Designing a minibinder against putative tail tubular protein A

The target is putative tail tubular protein A, possibly just one domain of it, and the binder is a three-helix miniprotein of 64 residues.

Target sequence: MTLLDAINISLTAIGEYRITSDTVRNPTIGIVKDTLETKRKLLLSDGWWFNEREMTLYPDVEGYIYLPSTTIDIYDAASDVMYGENEDGLLLDYATNNIVFDESKLLRIVFDTPFEHMPEMAQQIVAYEAAMQVYANDLGVDNQYQNLDRQAQEAFRVLHKQNLRNRRYSTSKTGRYRRIRSALYT

Starting binder: DEEEEILEALKEAADELIDDMQRTGIISAEIAEKVKELLSKSTDPAVVYMYVVLFEEIKERRLQ

The two are predicted to dock like this:
């Protein structure tokens, strides 16, 4: 689905008119867009086969390890070391506040993905969870809220099954080619 | 096939960026060799692309 489709799911849920352009300047549209952004970031932060990769990161001559600008989260699957990113986009050891490293690090990176580049089931989760939040803020929790929740939960169940399958088969299947084509055209 | 062509193009772009970073003193010759070896073995275009973008970003940051 498009971002416009996702906005219209929220608008329809609260009884508002559908829009034909996402450039409409309206406080409600702004709230829906902000809610969609929040739900997208929350979903992506879990790390899925389409937005999490293992990478070896190398220090520069000064010992700084640069992180991709799209990094949401970074961790070492093999250790208890808590890593983060400082304000300059450099790898940070939280326990020591160290940003200077003398060796490479094998890390998992959870990266940001535009709404349009996510799998359909991820897009549906984001759209319906945003609609749930917008609906609850405006109308409370009732049968319509629960209907939106059921749609989000169905999409989540499918996405979770896809994630289990795709992690077993790695990047050679369906996601890698699509992500590469998308990245080359953005 | 298109996937193989994309992968090779990304590896060529990565190699050029690695050479430039080594030539301009951002990374050591040892690190440049290790990164080239790592990427030469990769079969995942998404991973190679992440390195290409990262290297481009490093170059931009160091020019500022």
């Amino acid at each position: 689905m498009t971002l416009l489709d996702a906005i219209n799911i929220s608008l329809t849920a609260i009884g508002e008119y559908r829009i034909t352009s996402d450039t409409v300047r309206n406080p409600t549209i702004g709230i829906v867009k902000d809610t969609l952004e929040t739900k997208r970031k929350l979903l992506l932060s879990d790390g899925w086969w389409f937005n999490e990769r293992e990478m070896t990161l190398y220090p520069d001559v000064e010992g700084y390890i640069y992180l991709p600008s799209t990094t949401i989260d970074i961790y070492d699957a093999a250790s208890d070391v808590m890593y983060g990113e400082n304000e300059d986009g450099l790898l940070l050891d939280y326990a020591t506040n160290n940003i200077v490293f003398d060796e490479s690090k094998l890390l998992r990176i959870v990266f940001d993905t535009p709404f349009e580049h996510m799998p359909e089931m991820a897009q549906q989760i984001v759209a319906y969870e945003a609609a749930m939040q917008v609906y609850a803020n405006d109308l409370g929790v009732d049968n319509q809220y629960q209907n939106l929740d059921r749609q989000a939960q169905e999409a989540f169940r499918v996405l979770h099954k896809q994630n289990l399958r795709n992690r077993r088969y790695s990047t050679s299947k369906t996601g890698r080619y699509r992500r590469i084509r998308s990245a080359l055209y953005t | 096939d298109e996937e193989e062509e994309i992968l090779e193009a990304l590896k060529e772009a990565a190699d050029e960026l690695i050479d430039d970073m080594q030539r301009t003193g951002i990374i050591s010759a040892e690190i440049a060799e290790k990164v080239k070896e790592l990427l030469s073995k990769s079969t995942d275009p998404a991973v190679v692309y992440m390195y290409v973008v990262l290297f481009e970003e490093i170059k931009e940051r160091r020019l500022q």

The site combines target strand residues, including Arg53, Met55, Thr56 and Phe111, with loop residues, including Tyr58 to Glu62 and Tyr66 to Ser69. All structures and binding outcomes here are computed, not measured. Each variant is built on and compared with the baseline, the best design so far.

1. E2R+E3Y+Y49E+E57A greatly reduces predicted binding, with no reliable pose. Only binder Glu57, on helix 3, had steady contacts, hydrogen bonding to the backbone and side chain of target Ser69. Alanine cannot keep those bonds, but the other mutations, on helices 1 and 3, may also contribute. The starting design remains the baseline.

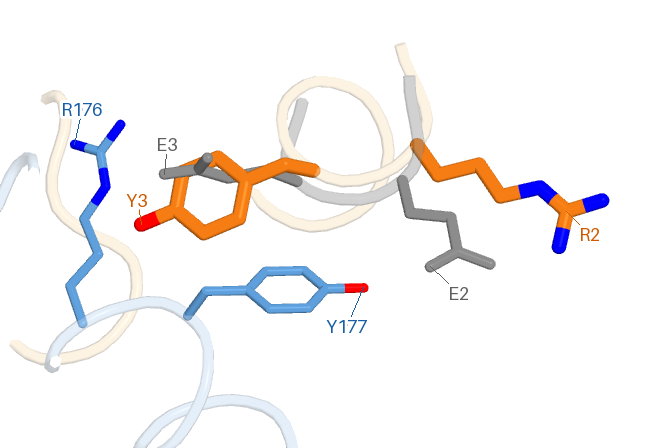
E2R and E3Y overlaid on the baseline pose near Arg176 and Tyr177, with old side chains gray, new ones orange and target residues blue. Only one of the repeated predictions is pictured each time, with dashes for its possible hydrogen bonds; the discussion ignores those that don't recur across predictions.

2. I58V+R61M underperforms badly in silico, and its placement is uncertain. Binder Ile58 and Arg61, both on helix 3, lay against target Tyr66, and Arg61 also bonded to the target's Leu67 backbone. Shortening one and removing the other's polar tip plausibly loosens this patch. Both are discarded.

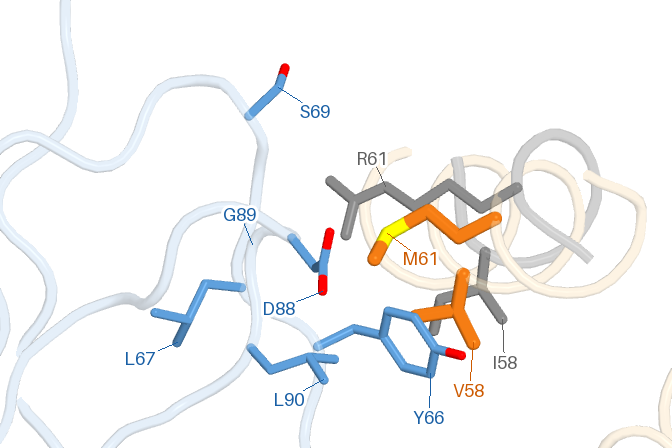
I58V and R61M overlaid on the baseline pose near target Tyr66, Leu67 and Asp88.

3. With I6K, predicted binding is essentially unchanged. Neither side chain at this helix 1 position makes lasting target contact. Binder Arg61 switches its backbone partner from target Leu67 to Asp88, apparently at no cost. The baseline stays.

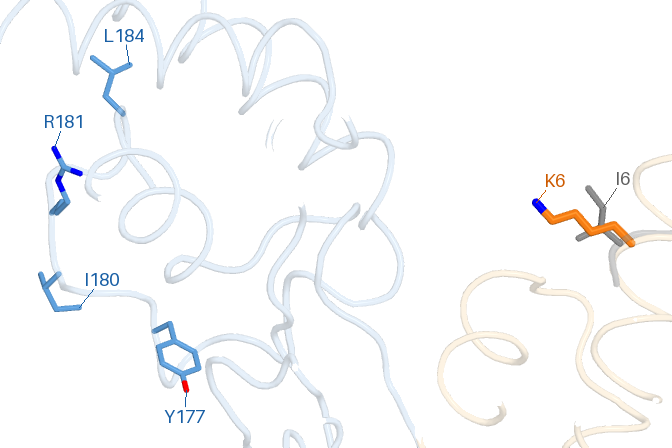
I6K with target Tyr177, Ile180, Arg181 and Leu184.

4. A46M is predicted to strengthen binding. On binder helix 3, alanine only grazed target Arg53, whereas methionine rests against both Arg53 and Phe111. Its long, nonpolar side chain probably fills unused space there. Although binder Arg61 loses its bond to target Leu67, this becomes the baseline.

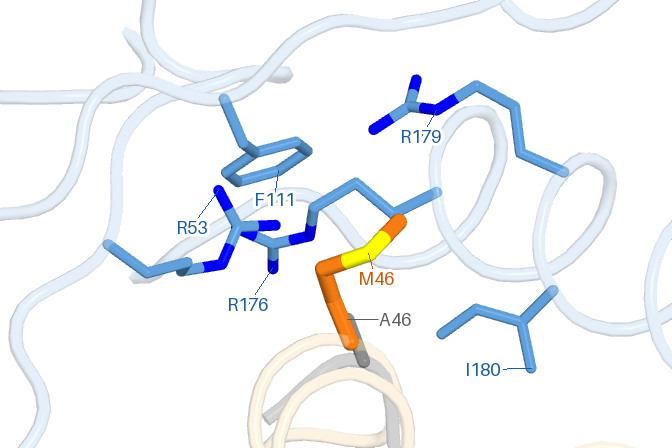
A46M with target Arg53 and Phe111.

5. M46R is computed to be unfavorable. It replaces that new packing with a positive charge close to target Arg53, so repulsion is a likely cause. Binder Asp44 also loses its salt bridge to that arginine, and binder Leu54 its contact with target Leu67, though binder Arg61 regains its bond there. Met46 stays.

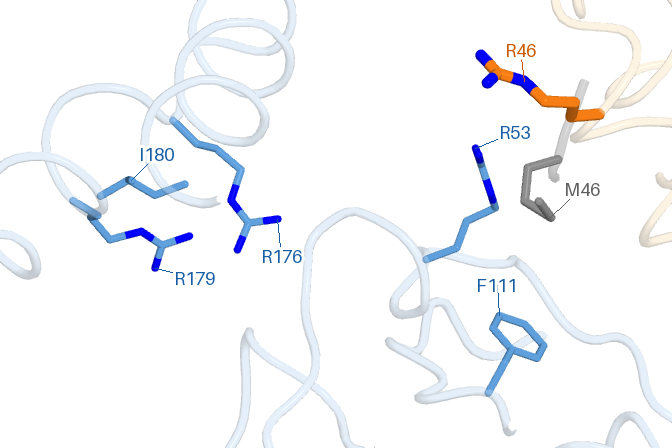
M46R beside target Arg53 and Phe111.

6. E2D leaves predicted binding about the same. This helix 1 position keeps its charge and still has no steady target partner. A new contact between binder Ile27 and target Asp60 brings no evident benefit, and the mutation is dropped.

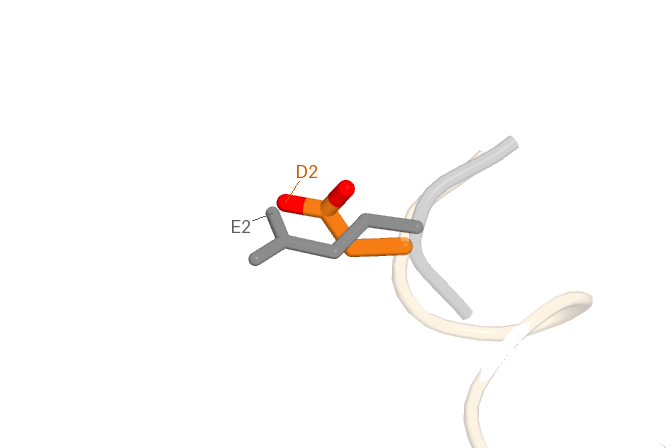
E2D with the baseline overlaid on the new pose and no target residue close enough to draw.

7. L54W sharply reduces predicted binding. Binder Leu54, on helix 3, nestled against target Tyr66, Leu67 and Pro68. Tryptophan keeps Pro68, reaches target Leu57 and Tyr58, and bonds to the Tyr66 backbone, but no longer packs against Tyr66 or Leu67. Leucine's shape seems to matter more than added contacts, and it is retained.

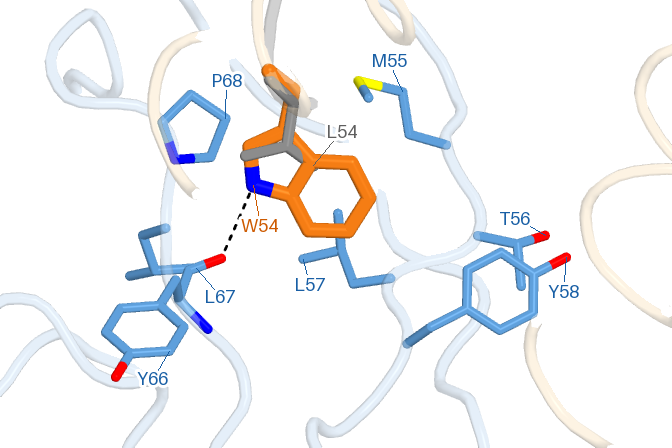
L54W among target Leu57, Tyr58, Tyr66, Leu67 and Pro68.

8. K34Q+V35M outperforms the baseline in silico. Both helix 2 positions touch target Tyr58 before and after, so the contacts don't explain the gain. Methionine may cover the ring better, or losing the lysine charge may help. Both mutations are carried forward.

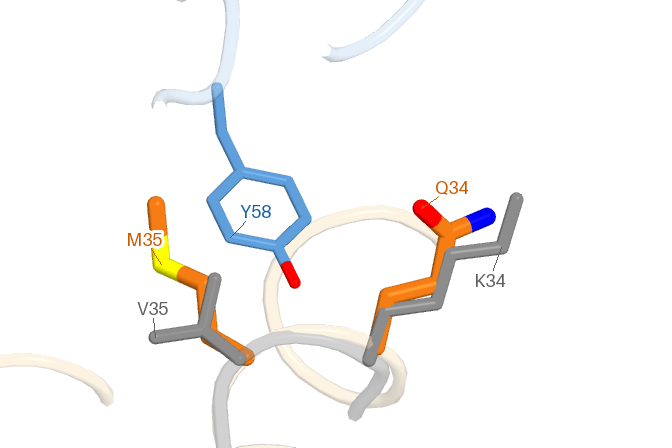
K34Q and V35M beside target Tyr58.

9. Predicted binding is improved with D1S+D20E+S40K+S42Q. These positions, at the N-terminus, on helices 1 and 2 and in a loop, make no steady target contact in either form. Binder Leu38 now meets target Thr56, while binder Glu57 packs less against target Ser69 but keeps its hydrogen bonds. The effect may be indirect, and the whole set joins the baseline.

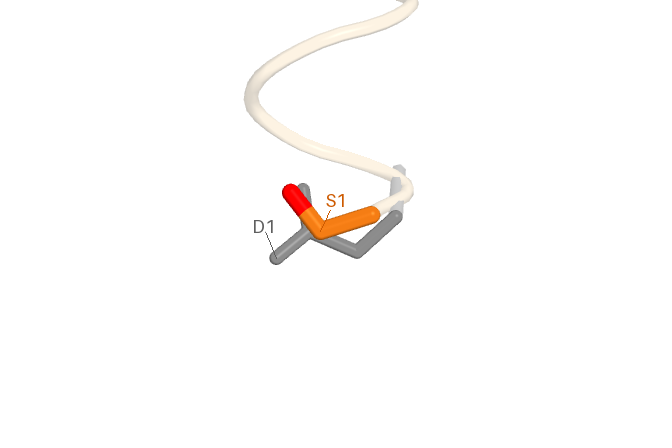
D1S, with no target residue close enough to draw.

10. L38F+L54D is computed to be highly unfavorable. On binder helix 2, Phe38 only brushes target Thr56 and Tyr58. Binder Asp54 leaves the target's Tyr66, Leu67 and Pro68 for Met55. The pose shifts, adding some contacts along helix 3 but pulling binder Asp44 and Met46 off target Arg53. A charge in leucine's nonpolar niche is a likely culprit, though not tested alone. Neither mutation is kept.

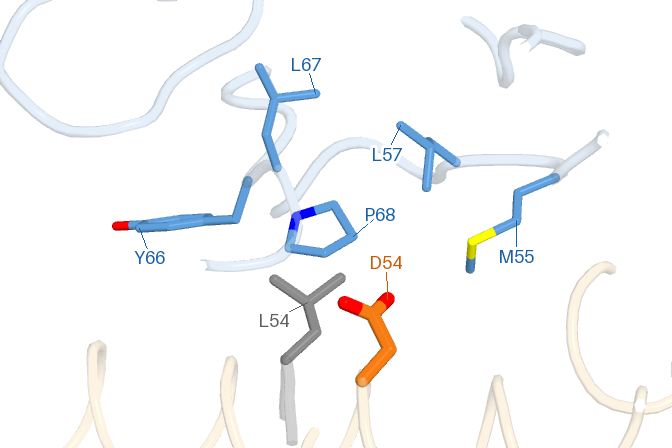
L54D with target Met55, Tyr66, Leu67 and Pro68.

11. M50Q+Y51F+L54Q+R62E is predicted to weaken binding severely, and no trustworthy pose emerges. All four lie on binder helix 3. The glutamines put polar groups where Met50 covered target Arg53, Met55 and Phe111, and where Leu54 sat. Phenylalanine lacks the hydroxyl for Tyr51's bond to the target's Thr56 backbone, and glutamate would repel target Asp60, formerly Arg62's salt bridge partner. Any of these could matter, and the baseline holds.

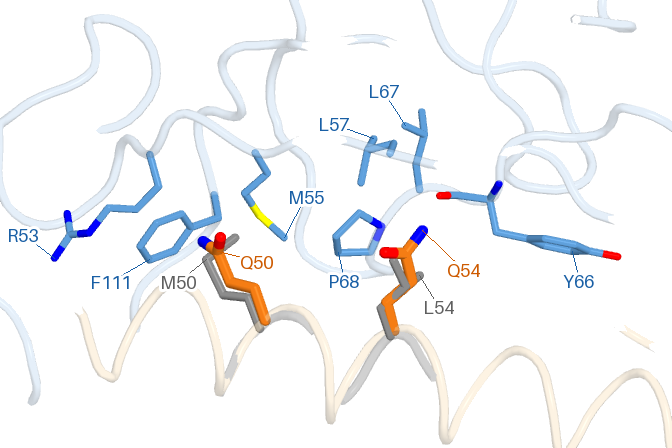
M50Q and L54Q overlaid on the baseline pose near target Arg53, Met55, Tyr66 and Phe111.

12. E20D+I31L+M35V+I58T falls far below the baseline in silico. Binder position 20 remains out of contact. On helix 2, Leu31 keeps target Tyr58 but loses Pro59, and Val35 still touches Tyr58, while binder Gln34 lets go. On helix 3, Thr58 offers target Tyr66 a smaller, more polar surface. Thinner coverage of both tyrosines may outweigh contacts gained elsewhere. The set is rejected.

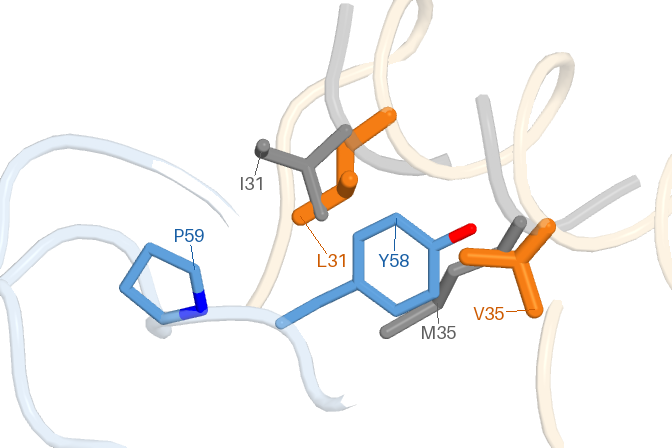
I31L and M35V with target Tyr58 and Pro59.

13. T24H makes no real difference to predicted binding. Neither residue at this helix 1 position engages the target steadily, and binder Glu57 regains its packing against target Ser69 without apparent benefit. Thr24 stays.

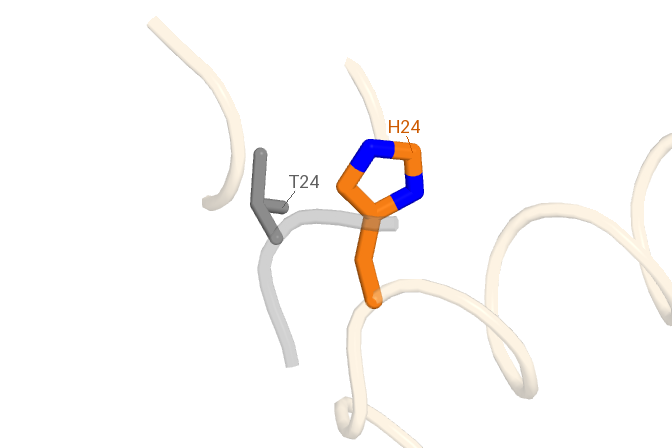
T24H, with no target residue close enough to draw.

14. I26V+I27L+Q34E+E57M underperforms in silico. In the binder loop, Val26 preserves the backbone hydrogen bond with target Val61, and position 27 remains peripheral. Binder Glu34 still touches target Tyr58 but adds a charge. Binder Met57 trades the Ser69 hydrogen bonds for packing against target Tyr66 and Ser69, while binder Arg61 leaves Tyr66. That trade may be the cost, though it isn't isolated. None is adopted.

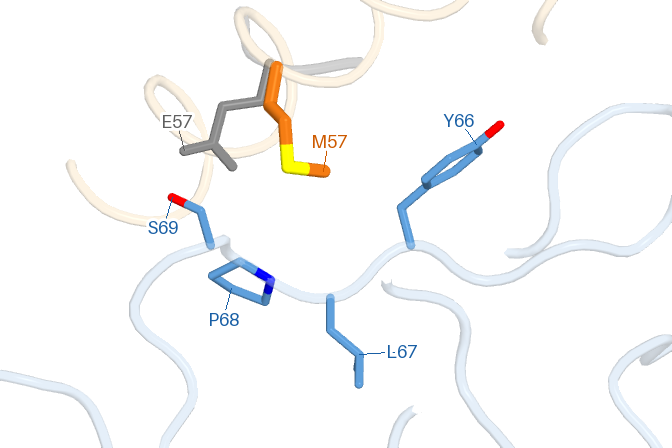
E57M with target Tyr66, Leu67, Pro68 and Ser69.

15. Q34A+L54A+I58L+R61I greatly reduces predicted binding and yields no dependable pose. The alanines trim binder side chains that met target Tyr58 and the Tyr66 to Pro68 patch. The other mutations reshape contacts with target Tyr66 and remove the group bonding to the target's Asp88 backbone. These losses probably add up, and the baseline stands.

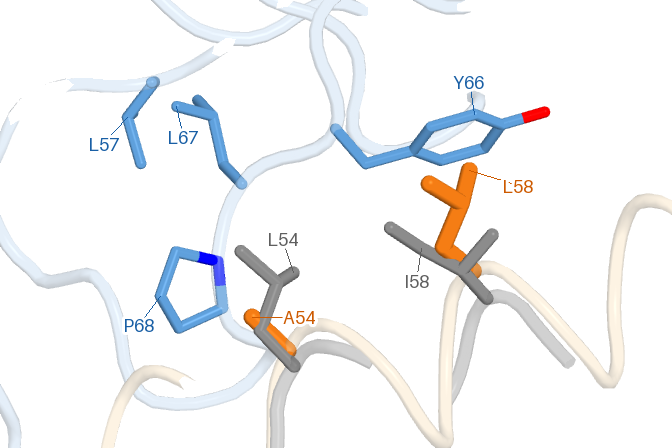
L54A and I58L overlaid on the baseline pose near target Leu57, Tyr66, Leu67 and Pro68.

The best design is variant 9, carrying D1S+D20E+K34Q+V35M+S40K+S42Q+A46M. Its predicted binding is far better than the starting design's, and its interface is modelled with confidence.

Final binder: SEEEEILEALKEAADELIDEMQRTGIISAEIAEQMKELLKKQTDPMVVYMYVVLFEEIKERRLQ

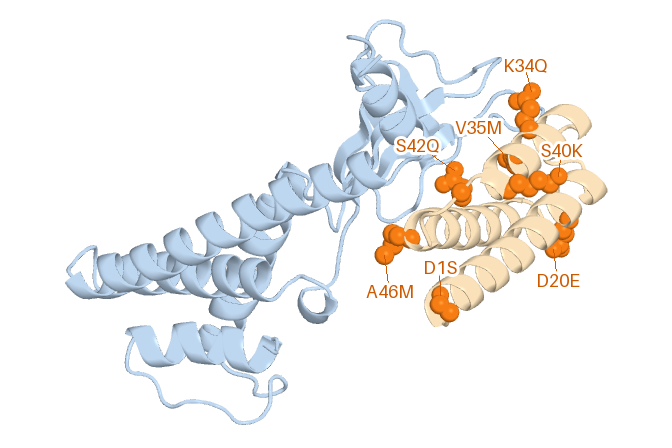
The final complex, with the target pale blue, the binder pale orange and side chains that differ from the start as orange spheres.

The predictions favor a nonpolar core on binder helix 3: Met46 and Met50 over target Arg53 and Phe111, and Leu54 against target Tyr66, Leu67 and Pro68. Single mutations support positions 46 and 54 directly, arguing against positive charge at the first and a bulky ring at the second. Smaller or polar residues at 54 also fare poorly, though only in combinations.

On less direct evidence, the predictions favor covering target Tyr58 with binder Ile31, Gln34 and Met35, and target Tyr66 with binder Ile58 and Arg61. Around these, the best model pairs binder Asp44 with target Arg53 and binder Arg62 with target Asp60, and hydrogen bonds binder Tyr51, Glu57 and the Ile26 backbone to target Thr56, Ser69 and Val61, respectively. Avoid stripping away these polar partners or shrinking the side chains that cover the tyrosines.